# Tuning a nanobody against ApaG

ApaG is a small protein from the bacterium Chromohalobacter salexigens. The site considered here spans several beta strands and their neighbouring loops.

The target sequence: MSELVEHIQVHVEPEYQAGESAPGDQRYVFSYTITVHNRSAHSIQLLARHWKITQSSGKVQEVRGKGVIGQQPLIGPGQQFRYTSRAVLDGPVGVMEGSYTCLDTTEQRAFEVPIAAFRLAGPNQVH

The binder starts as this 119-residue nanobody: EVQLVESGGGVVQPGGSLRLSCAASGSLSSLDAIYWYRQAAGIERELIATIQSNGITDYVDSVKGRFTISRDNSENTMYLQMNSLRAEDTGLYYCAAYDLEDWRVESYWGQGTLVTVSS

Structure prediction before any mutation:
């Protein structure tokens, strides 16, 4: 027996945005494109996000919000939802992780979808 | 607590129209999304339409182009306009909603309104 969450795949494609960054001002902009693929037989609604961003300095930022990009998408069986958002760090390297709060609209039950940690890294100078 | 009450069901001939209402006891604008479900005899209840607080709508293919979901926050009511009705649309129609409080999901259901499409 499988839990519904085992059929929800989250793929993340981070990218440093050099043209929007200003390293001299401690501004490092990253985009991240996320694909949420529902491989279950149920429709799900993505209700909320929770992010934790840890920079190499040890600085931690947490974000909670309803939906993603102003939406709470309904993702049908076998369907996917893809979006791009941004993070701004004051250093060139960080790790981002978190979860989505989702609703199984077939059974009307909430569940959490973990998002495995992924690295945000600029074109770094190592010392 | 939110209570949802459906109305507007009834008997209609094939090809006819009905407008279902879902009145909320609390503020409709506080709910994140509202759904219409239907249940025909002998099958599982199915989601047919949703409308989010920002107005984004979604429909299953079987009703797309025939049904329209809308909301009126000033009247605290959501609607389902059903056109070009067929016998297969017969069933019990429920509205449902969810709320996020302290990042926990609470779901609310109405008791349903019966739609019968027959000559």
């Amino acid at each position: 027996m499988s839990e519904l969450v085992e059929h929800i795949q989250v793929h993340v494609e981070p990218e440093y945005q050099a043209g929007e960054s200003a390293p001299g001002d401690q501004r490092y902009v990253f985009s991240y494109t996320i694909t949420v693929h529902n491989r279950s037989a149920h429709s799900i609604q993505l209700l909320a996000r929770h992010w934790k961003i840890t920079q190499s300095s040890g600085k931690v930022q947490e974000v909670r919000g309803k939906g993603v990009i102003g939406q709470q998408p309904l993702i049908g069986p076998g369907q996917q939802f893809r979006y791009t958002s941004r993070a701004v760090l004051d250093g060139p390297v960080g790790v981002m992780e978190g979860s989505y709060t989702c609703l199984d609209t077939t059974e009307q039950r909430a569940f959490e979808v973990p998002i495995a940690a992924f690295r945000l890294a600029g074109p770094n100078q190592v010392h | 607590e939110v209570q949802l009450v459906e109305s507007g069901g009834g008997v209609v001939q094939p090809g006819g129209s009905l407008r279902l209402s879902c009145a909320a006891s609390g503020s409709l604008s506080s709910l994140d999304a509202i759904y219409w479900y239907r249940q025909a005899a002998g099958i599982e209840r199915e989601l047919i339409a949703t409308i989010q607080s920002n107005g984004i709508t979604d429909y299953v293919d079987s009703v797309k182009g025939r049904f329209t979901i809308s909301r009126d926050n000033s009247e605290n009511t959501m609607y389902l306009q059903m056109n070009s009705l067929r016998a297969e649309d017969t069933g019990l129609y429920y509205c449902a909603a969810y709320d996020l409080e302290d990042w926990r999901v609470e779901s609310y259901w109405g008791q349903g309104t019966l739609v019968t499409v027959s000559s």

On the target's strands, hydrophobic Leu47 and Leu103 lie among polar Gln45, Arg64, Lys66 and Gln108, while the loops supply Gly70, Gln72, Leu74 and Thr105. The nanobody meets them with its framework and its binding loops, CDR1, CDR2 and CDR3. Numbering runs sequentially along each chain, not by an antibody scheme.

All structures and binding changes here are computed, and none is confirmed by measurement. Each trial alters the current lead, the best binder so far, and is compared with it.

## Asp58 to Asn

Should we expect Asp58 to Asn to boost binding? No, expect a steep decline.

In CDR2, Asp58 rests against the target's Leu74. Asparagine keeps the shape but removes the charge, and the variant cannot be placed on ApaG with confidence. A contact with leucine does not explain so large a loss.

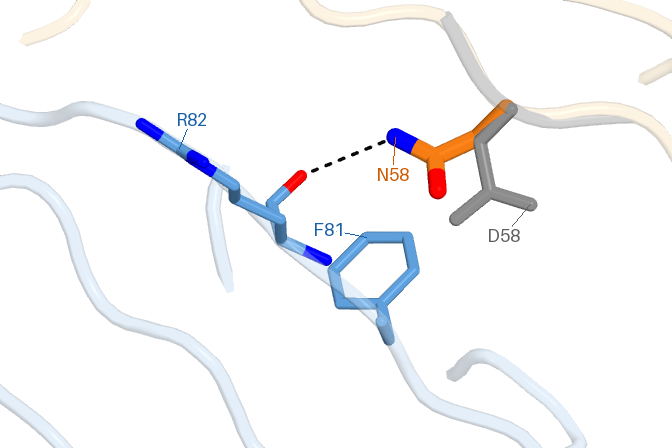
Asp58 to Asn near target Phe81 and Arg82, with the earlier binder overlaid on the new pose, the old side chain gray, the new one orange and target residues blue. Dashes in these pictures mark polar contacts in a single prediction; only those that persist from model to model count as bonds in the text.

## Trp103 to Glu

Should Trp103 to Glu go into an affinity-maturation round? It is optional, as predicted binding hardly moves.

This CDR3 tryptophan lies across the target's Ala48, Arg64, Gly65 and Lys66. Glutamate reaches only Arg64 but forms a salt bridge with it, and other binder residues pick up target Gln108. These gains may offset the lost packing. The current lead keeps tryptophan.

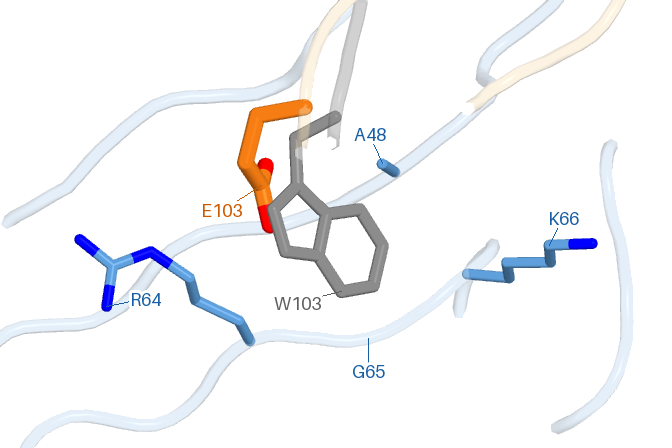
Trp103 to Glu, with target Ala48, Arg64, Gly65 and Lys66.

## Gln52 to Leu and Tyr98 to Phe

Does pairing Gln52 to Leu with Tyr98 to Phe weaken or strengthen the association? It is predicted to weaken it.

Gln52 in CDR2 hydrogen-bonds to the backbone of target Gln72, and Tyr98 in CDR3 touches target Leu103. The variant has no reliable pose. Leucine's side chain cannot make that hydrogen bond, a plausible cost, but neither substitution can be blamed individually.

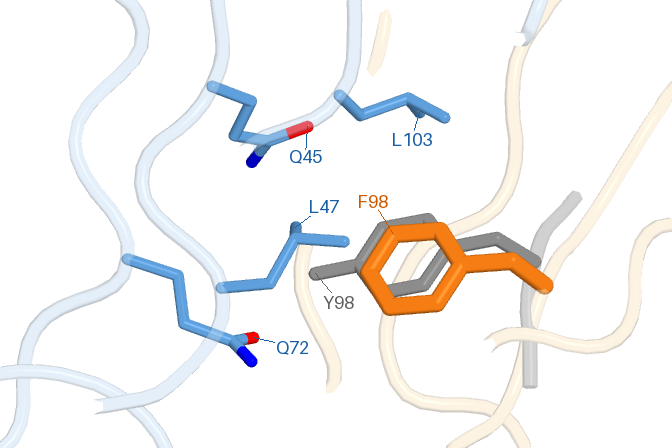
Tyr98 to Phe, with target Gln45, Leu47, Gln72 and Leu103.

## Tyr35 to Gly

Should the Tyr35 to Gly variant bind worse than the current lead? Yes, it is expected to.

Tyr35 in CDR1 hydrogen-bonds to target Gln45 and sits against target Leu103 and Thr105. Glycine holds no lasting contact. The binder's Tyr98 takes over bonding to Gln45, which apparently cannot make up for the missing ring.

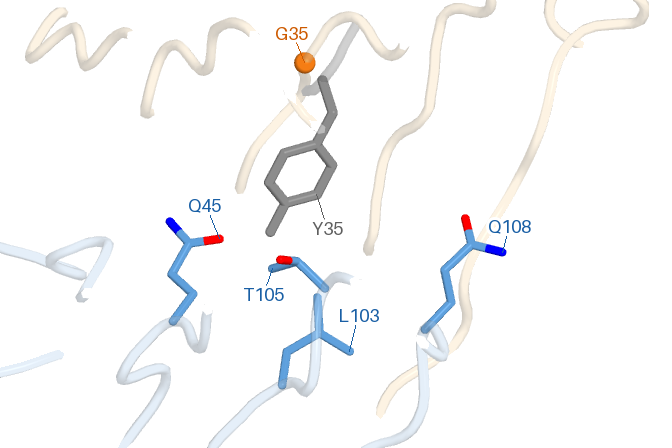
Tyr35 to Gly, with target Gln45, Leu103, Thr105 and Gln108.

## Leu100 to Phe

Would Leu100 to Phe leave binding unaffected? No, predicted binding drops.

Leu100 in CDR3 nestles against the target's Leu47 and Lys66. Phenylalanine reaches target Ala48 and Thr101 and adds a backbone hydrogen bond to Lys66, but leaves Leu47. The binder's Tyr35 also loses packing, so the larger ring may unsettle the surrounding fit.

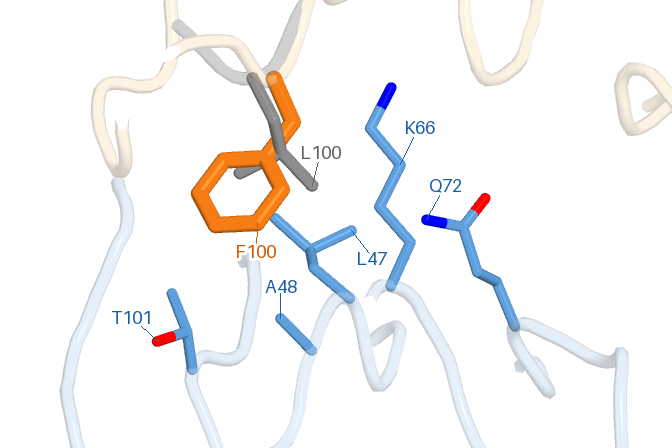
Leu100 to Phe, with target Leu47, Ala48, Lys66 and Thr101.

## Asn54 to Gln

Is Asn54 to Gln likely to boost binding? No, expect essentially no change.

At this CDR2 position, both amides hydrogen-bond to the backbone of target Gly70. The extra length seems to be accommodated without benefit, and the starting design remains the current lead.

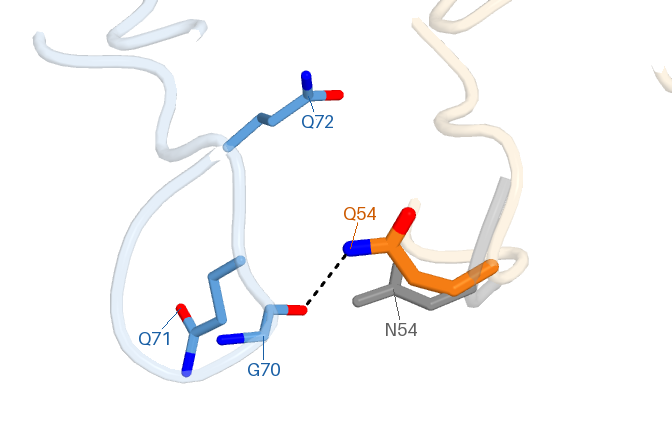
Asn54 to Gln, with target Gly70, Gln71 and Gln72.

## Ala33 to Ile

Does Ala33 to Ile belong in a maturation round? Yes, it brings a large predicted boost.

Ala33 in CDR1 only grazes target Gln45. Isoleucine extends far enough to press against both that residue and target Gln72. Glutamine has methylene groups beneath its polar tip, so it can suit a hydrophobic neighbour, and isoleucine probably fills space that alanine leaves empty. This variant becomes the current lead.

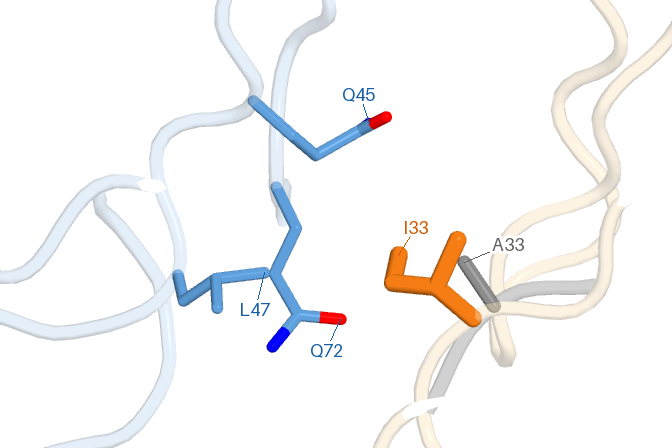
Ala33 to Ile, with target Gln45, Leu47 and Gln72.

## Tyr98 to Leu and Val105 to Pro

Do Tyr98 to Leu and Val105 to Pro together weaken or strengthen the association? They strengthen it, by prediction.

Both sit in CDR3. Leu98 keeps the contact with target Leu103 and adds target Leu47. Pro105 retains valine's contacts with target Leu47 and Ala110 and adds Thr101. Nearby, the binder's Ser107 gains a hydrogen bond to target Gln108.

The pair seems to cover the hydrophobic patch more fully, though this trial cannot divide the credit. Both substitutions are carried forward.

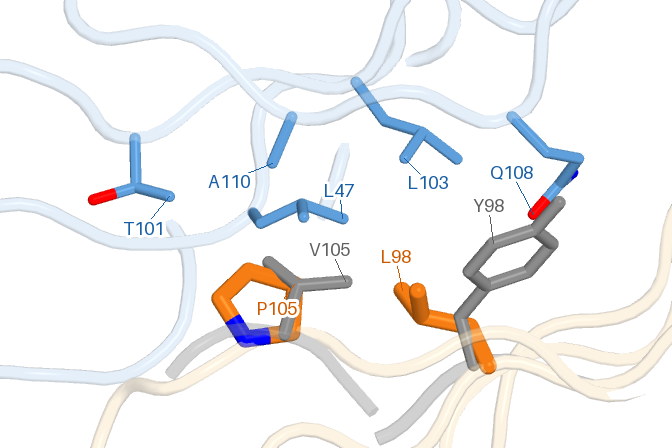
Tyr98 to Leu and Val105 to Pro, with target Leu47, Thr101, Leu103 and Ala110.

## Asn54 to Thr

Should the Asn54 to Thr variant bind less well than the current lead? No, computed binding is about the same.

Threonine gives up the hydrogen bond to target Gly70 and merely brushes that residue. The bond may be worth little, perhaps because water can replace it. Asparagine stays.

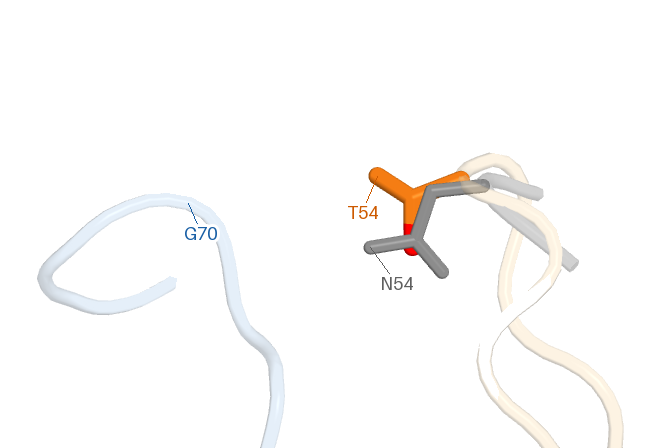
Asn54 to Thr, with target Gly70.

## Leu100 to Gln

Is it true that Leu100 to Gln leaves binding unaffected? No, predicted binding falls sharply.

A polar amide replaces the hydrocarbon that lay against target Leu47 and Lys66, and no dependable pose emerges. Burying an amide without hydrogen-bond partners is costly, which may be the problem here.

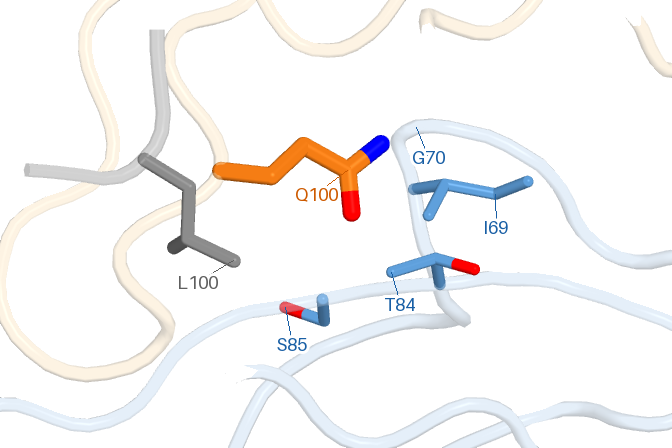
Leu100 to Gln, with the earlier binder overlaid on the new pose and target Ile69, Gly70, Thr84 and Ser85 drawn.

## Leu98 to Tyr

Should we expect a boost from returning Leu98 to Tyr? No, expect a decline.

Tyrosine still meets target Leu103 but loses target Leu47. Because the binder's Pro105 stays in place, this trial shows that Leu98 contributes in its own right, probably by fitting against both target leucines. Leu98 is retained.

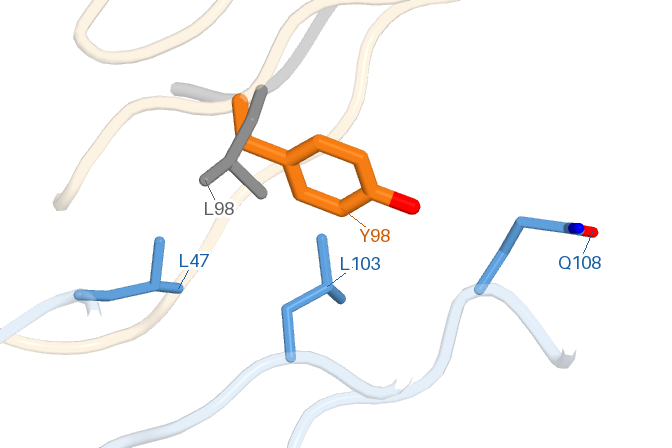
Leu98 to Tyr, with target Leu47, Leu103 and Gln108.

## Asp58 to Glu and Ser107 to Met

Should Asp58 to Glu and Ser107 to Met enter a maturation round together? They are optional, since modelled binding seems unaffected.

Glu58 keeps the negative charge and the contact with target Leu74, adding a hydrogen bond to its backbone. In CDR3, Met107 gives up serine's hydrogen bond to target Gln108. The effects could be negligible or could cancel, and the pair is not adopted.

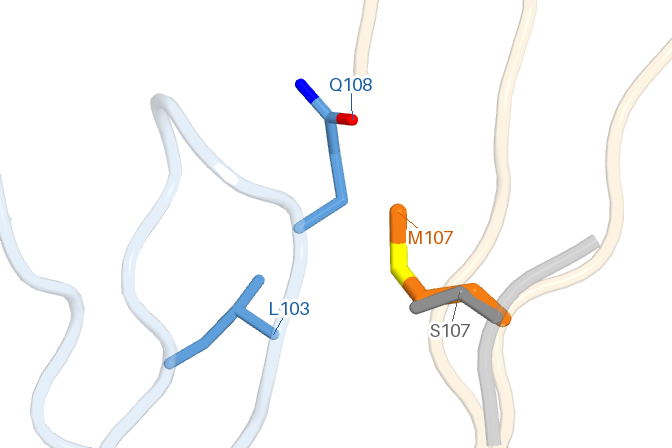
Ser107 to Met in the paired variant, with target Leu103 and Gln108.

## Ser107 to Met

Does Ser107 to Met alone weaken or strengthen the association? It is predicted to strengthen it slightly.

Serine's hydrogen bond to target Gln108 gives way to glancing contact with that residue and target Leu103, while the binder's Tyr35 shifts its packing from target Gln108 to Gln45. These contacts do not clearly explain the gain. Met107 joins the current lead.

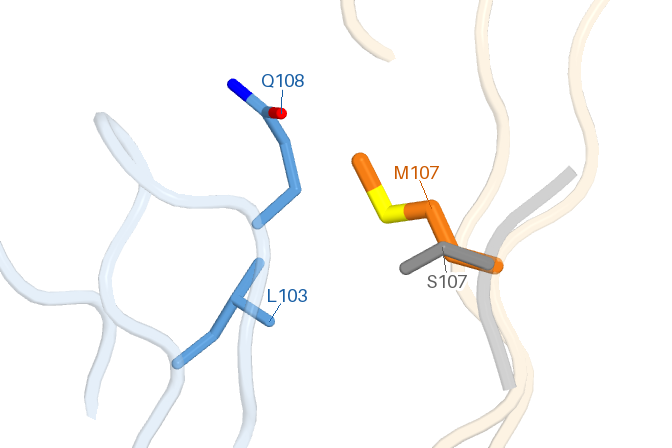
Ser107 to Met, with target Leu103 and Gln108.

## Asn54 to Thr

In this background, should Asn54 to Thr make binding worse? No, the prediction is again about level.

Threonine once more trades the hydrogen bond to target Gly70 for a faint touch, this time with no changes elsewhere. That supports reading the bond as dispensable. The current lead is unchanged.

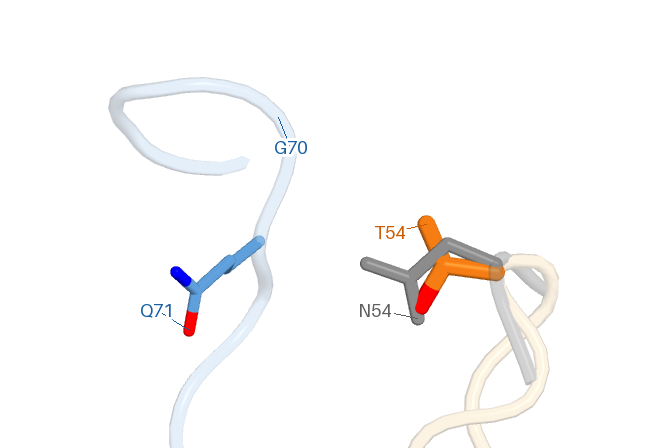
Asn54 to Thr, with target Gly70 and Gln71.

## Leu100 to Tyr

Would binding be unaffected by Leu100 to Tyr? No, it is expected to drop.

Tyrosine keeps target Leu47 and Lys66, adds Ala48 and Thr101, and makes a backbone hydrogen bond to Lys66. However, the binder's Trp103 loses its hold on Ala48 and Lys66. As with phenylalanine, the ring seems to gain contacts at the expense of other binder residues. Leucine stays.

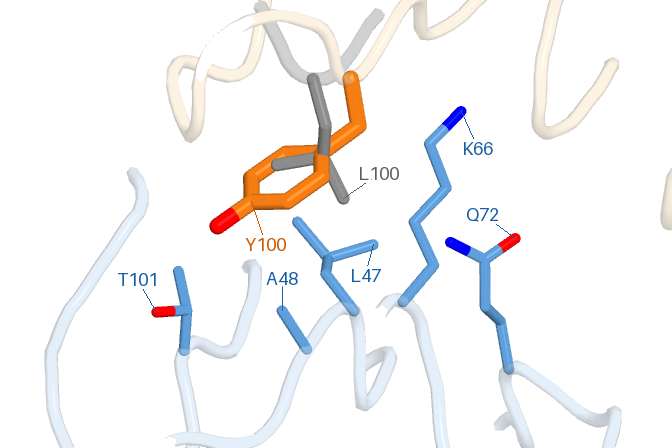
Leu100 to Tyr, with target Leu47, Ala48, Lys66 and Thr101.

## What ApaG wants from a binder

The best design carries Ala33 to Ile, Tyr98 to Leu, Val105 to Pro and Ser107 to Met. It is predicted to bind far better than the start, and its interface is confidently modelled.

Its sequence: EVQLVESGGGVVQPGGSLRLSCAASGSLSSLDIIYWYRQAAGIERELIATIQSNGITDYVDSVKGRFTISRDNSENTMYLQMNSLRAEDTGLYYCAALDLEDWRPEMYWGQGTLVTVSS

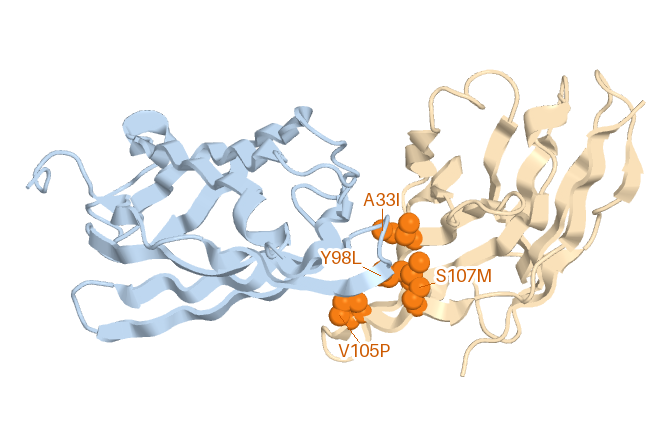
The final complex, with ApaG pale blue, the nanobody pale orange and the substituted side chains as orange spheres.

Above all, the predictions favor well-fitted aliphatic side chains. Binder position 33 prefers isoleucine to alanine against target Gln45 and Gln72. Positions 98 and 100 prefer leucine around target Leu47, Leu103 and Lys66. The binder's Pro105 fits alongside them, though it is never tested alone, and Met107 adds a small edge.

Around that core, they favor keeping the binder's Tyr35 against target Gln45 and, it appears, an acidic residue at position 58. Keeping Gln52 for its bond to the target backbone is prudent, although the evidence comes from a paired substitution. There is more freedom at binder position 54, which accepts glutamine or threonine, and at 103, which accepts glutamate facing target Arg64.

The predictions argue against glycine at binder position 35, asparagine at 58, tyrosine at 98, and glutamine, phenylalanine or tyrosine at 100. On this surface, added contacts seem to help most when they leave the neighbouring packing intact.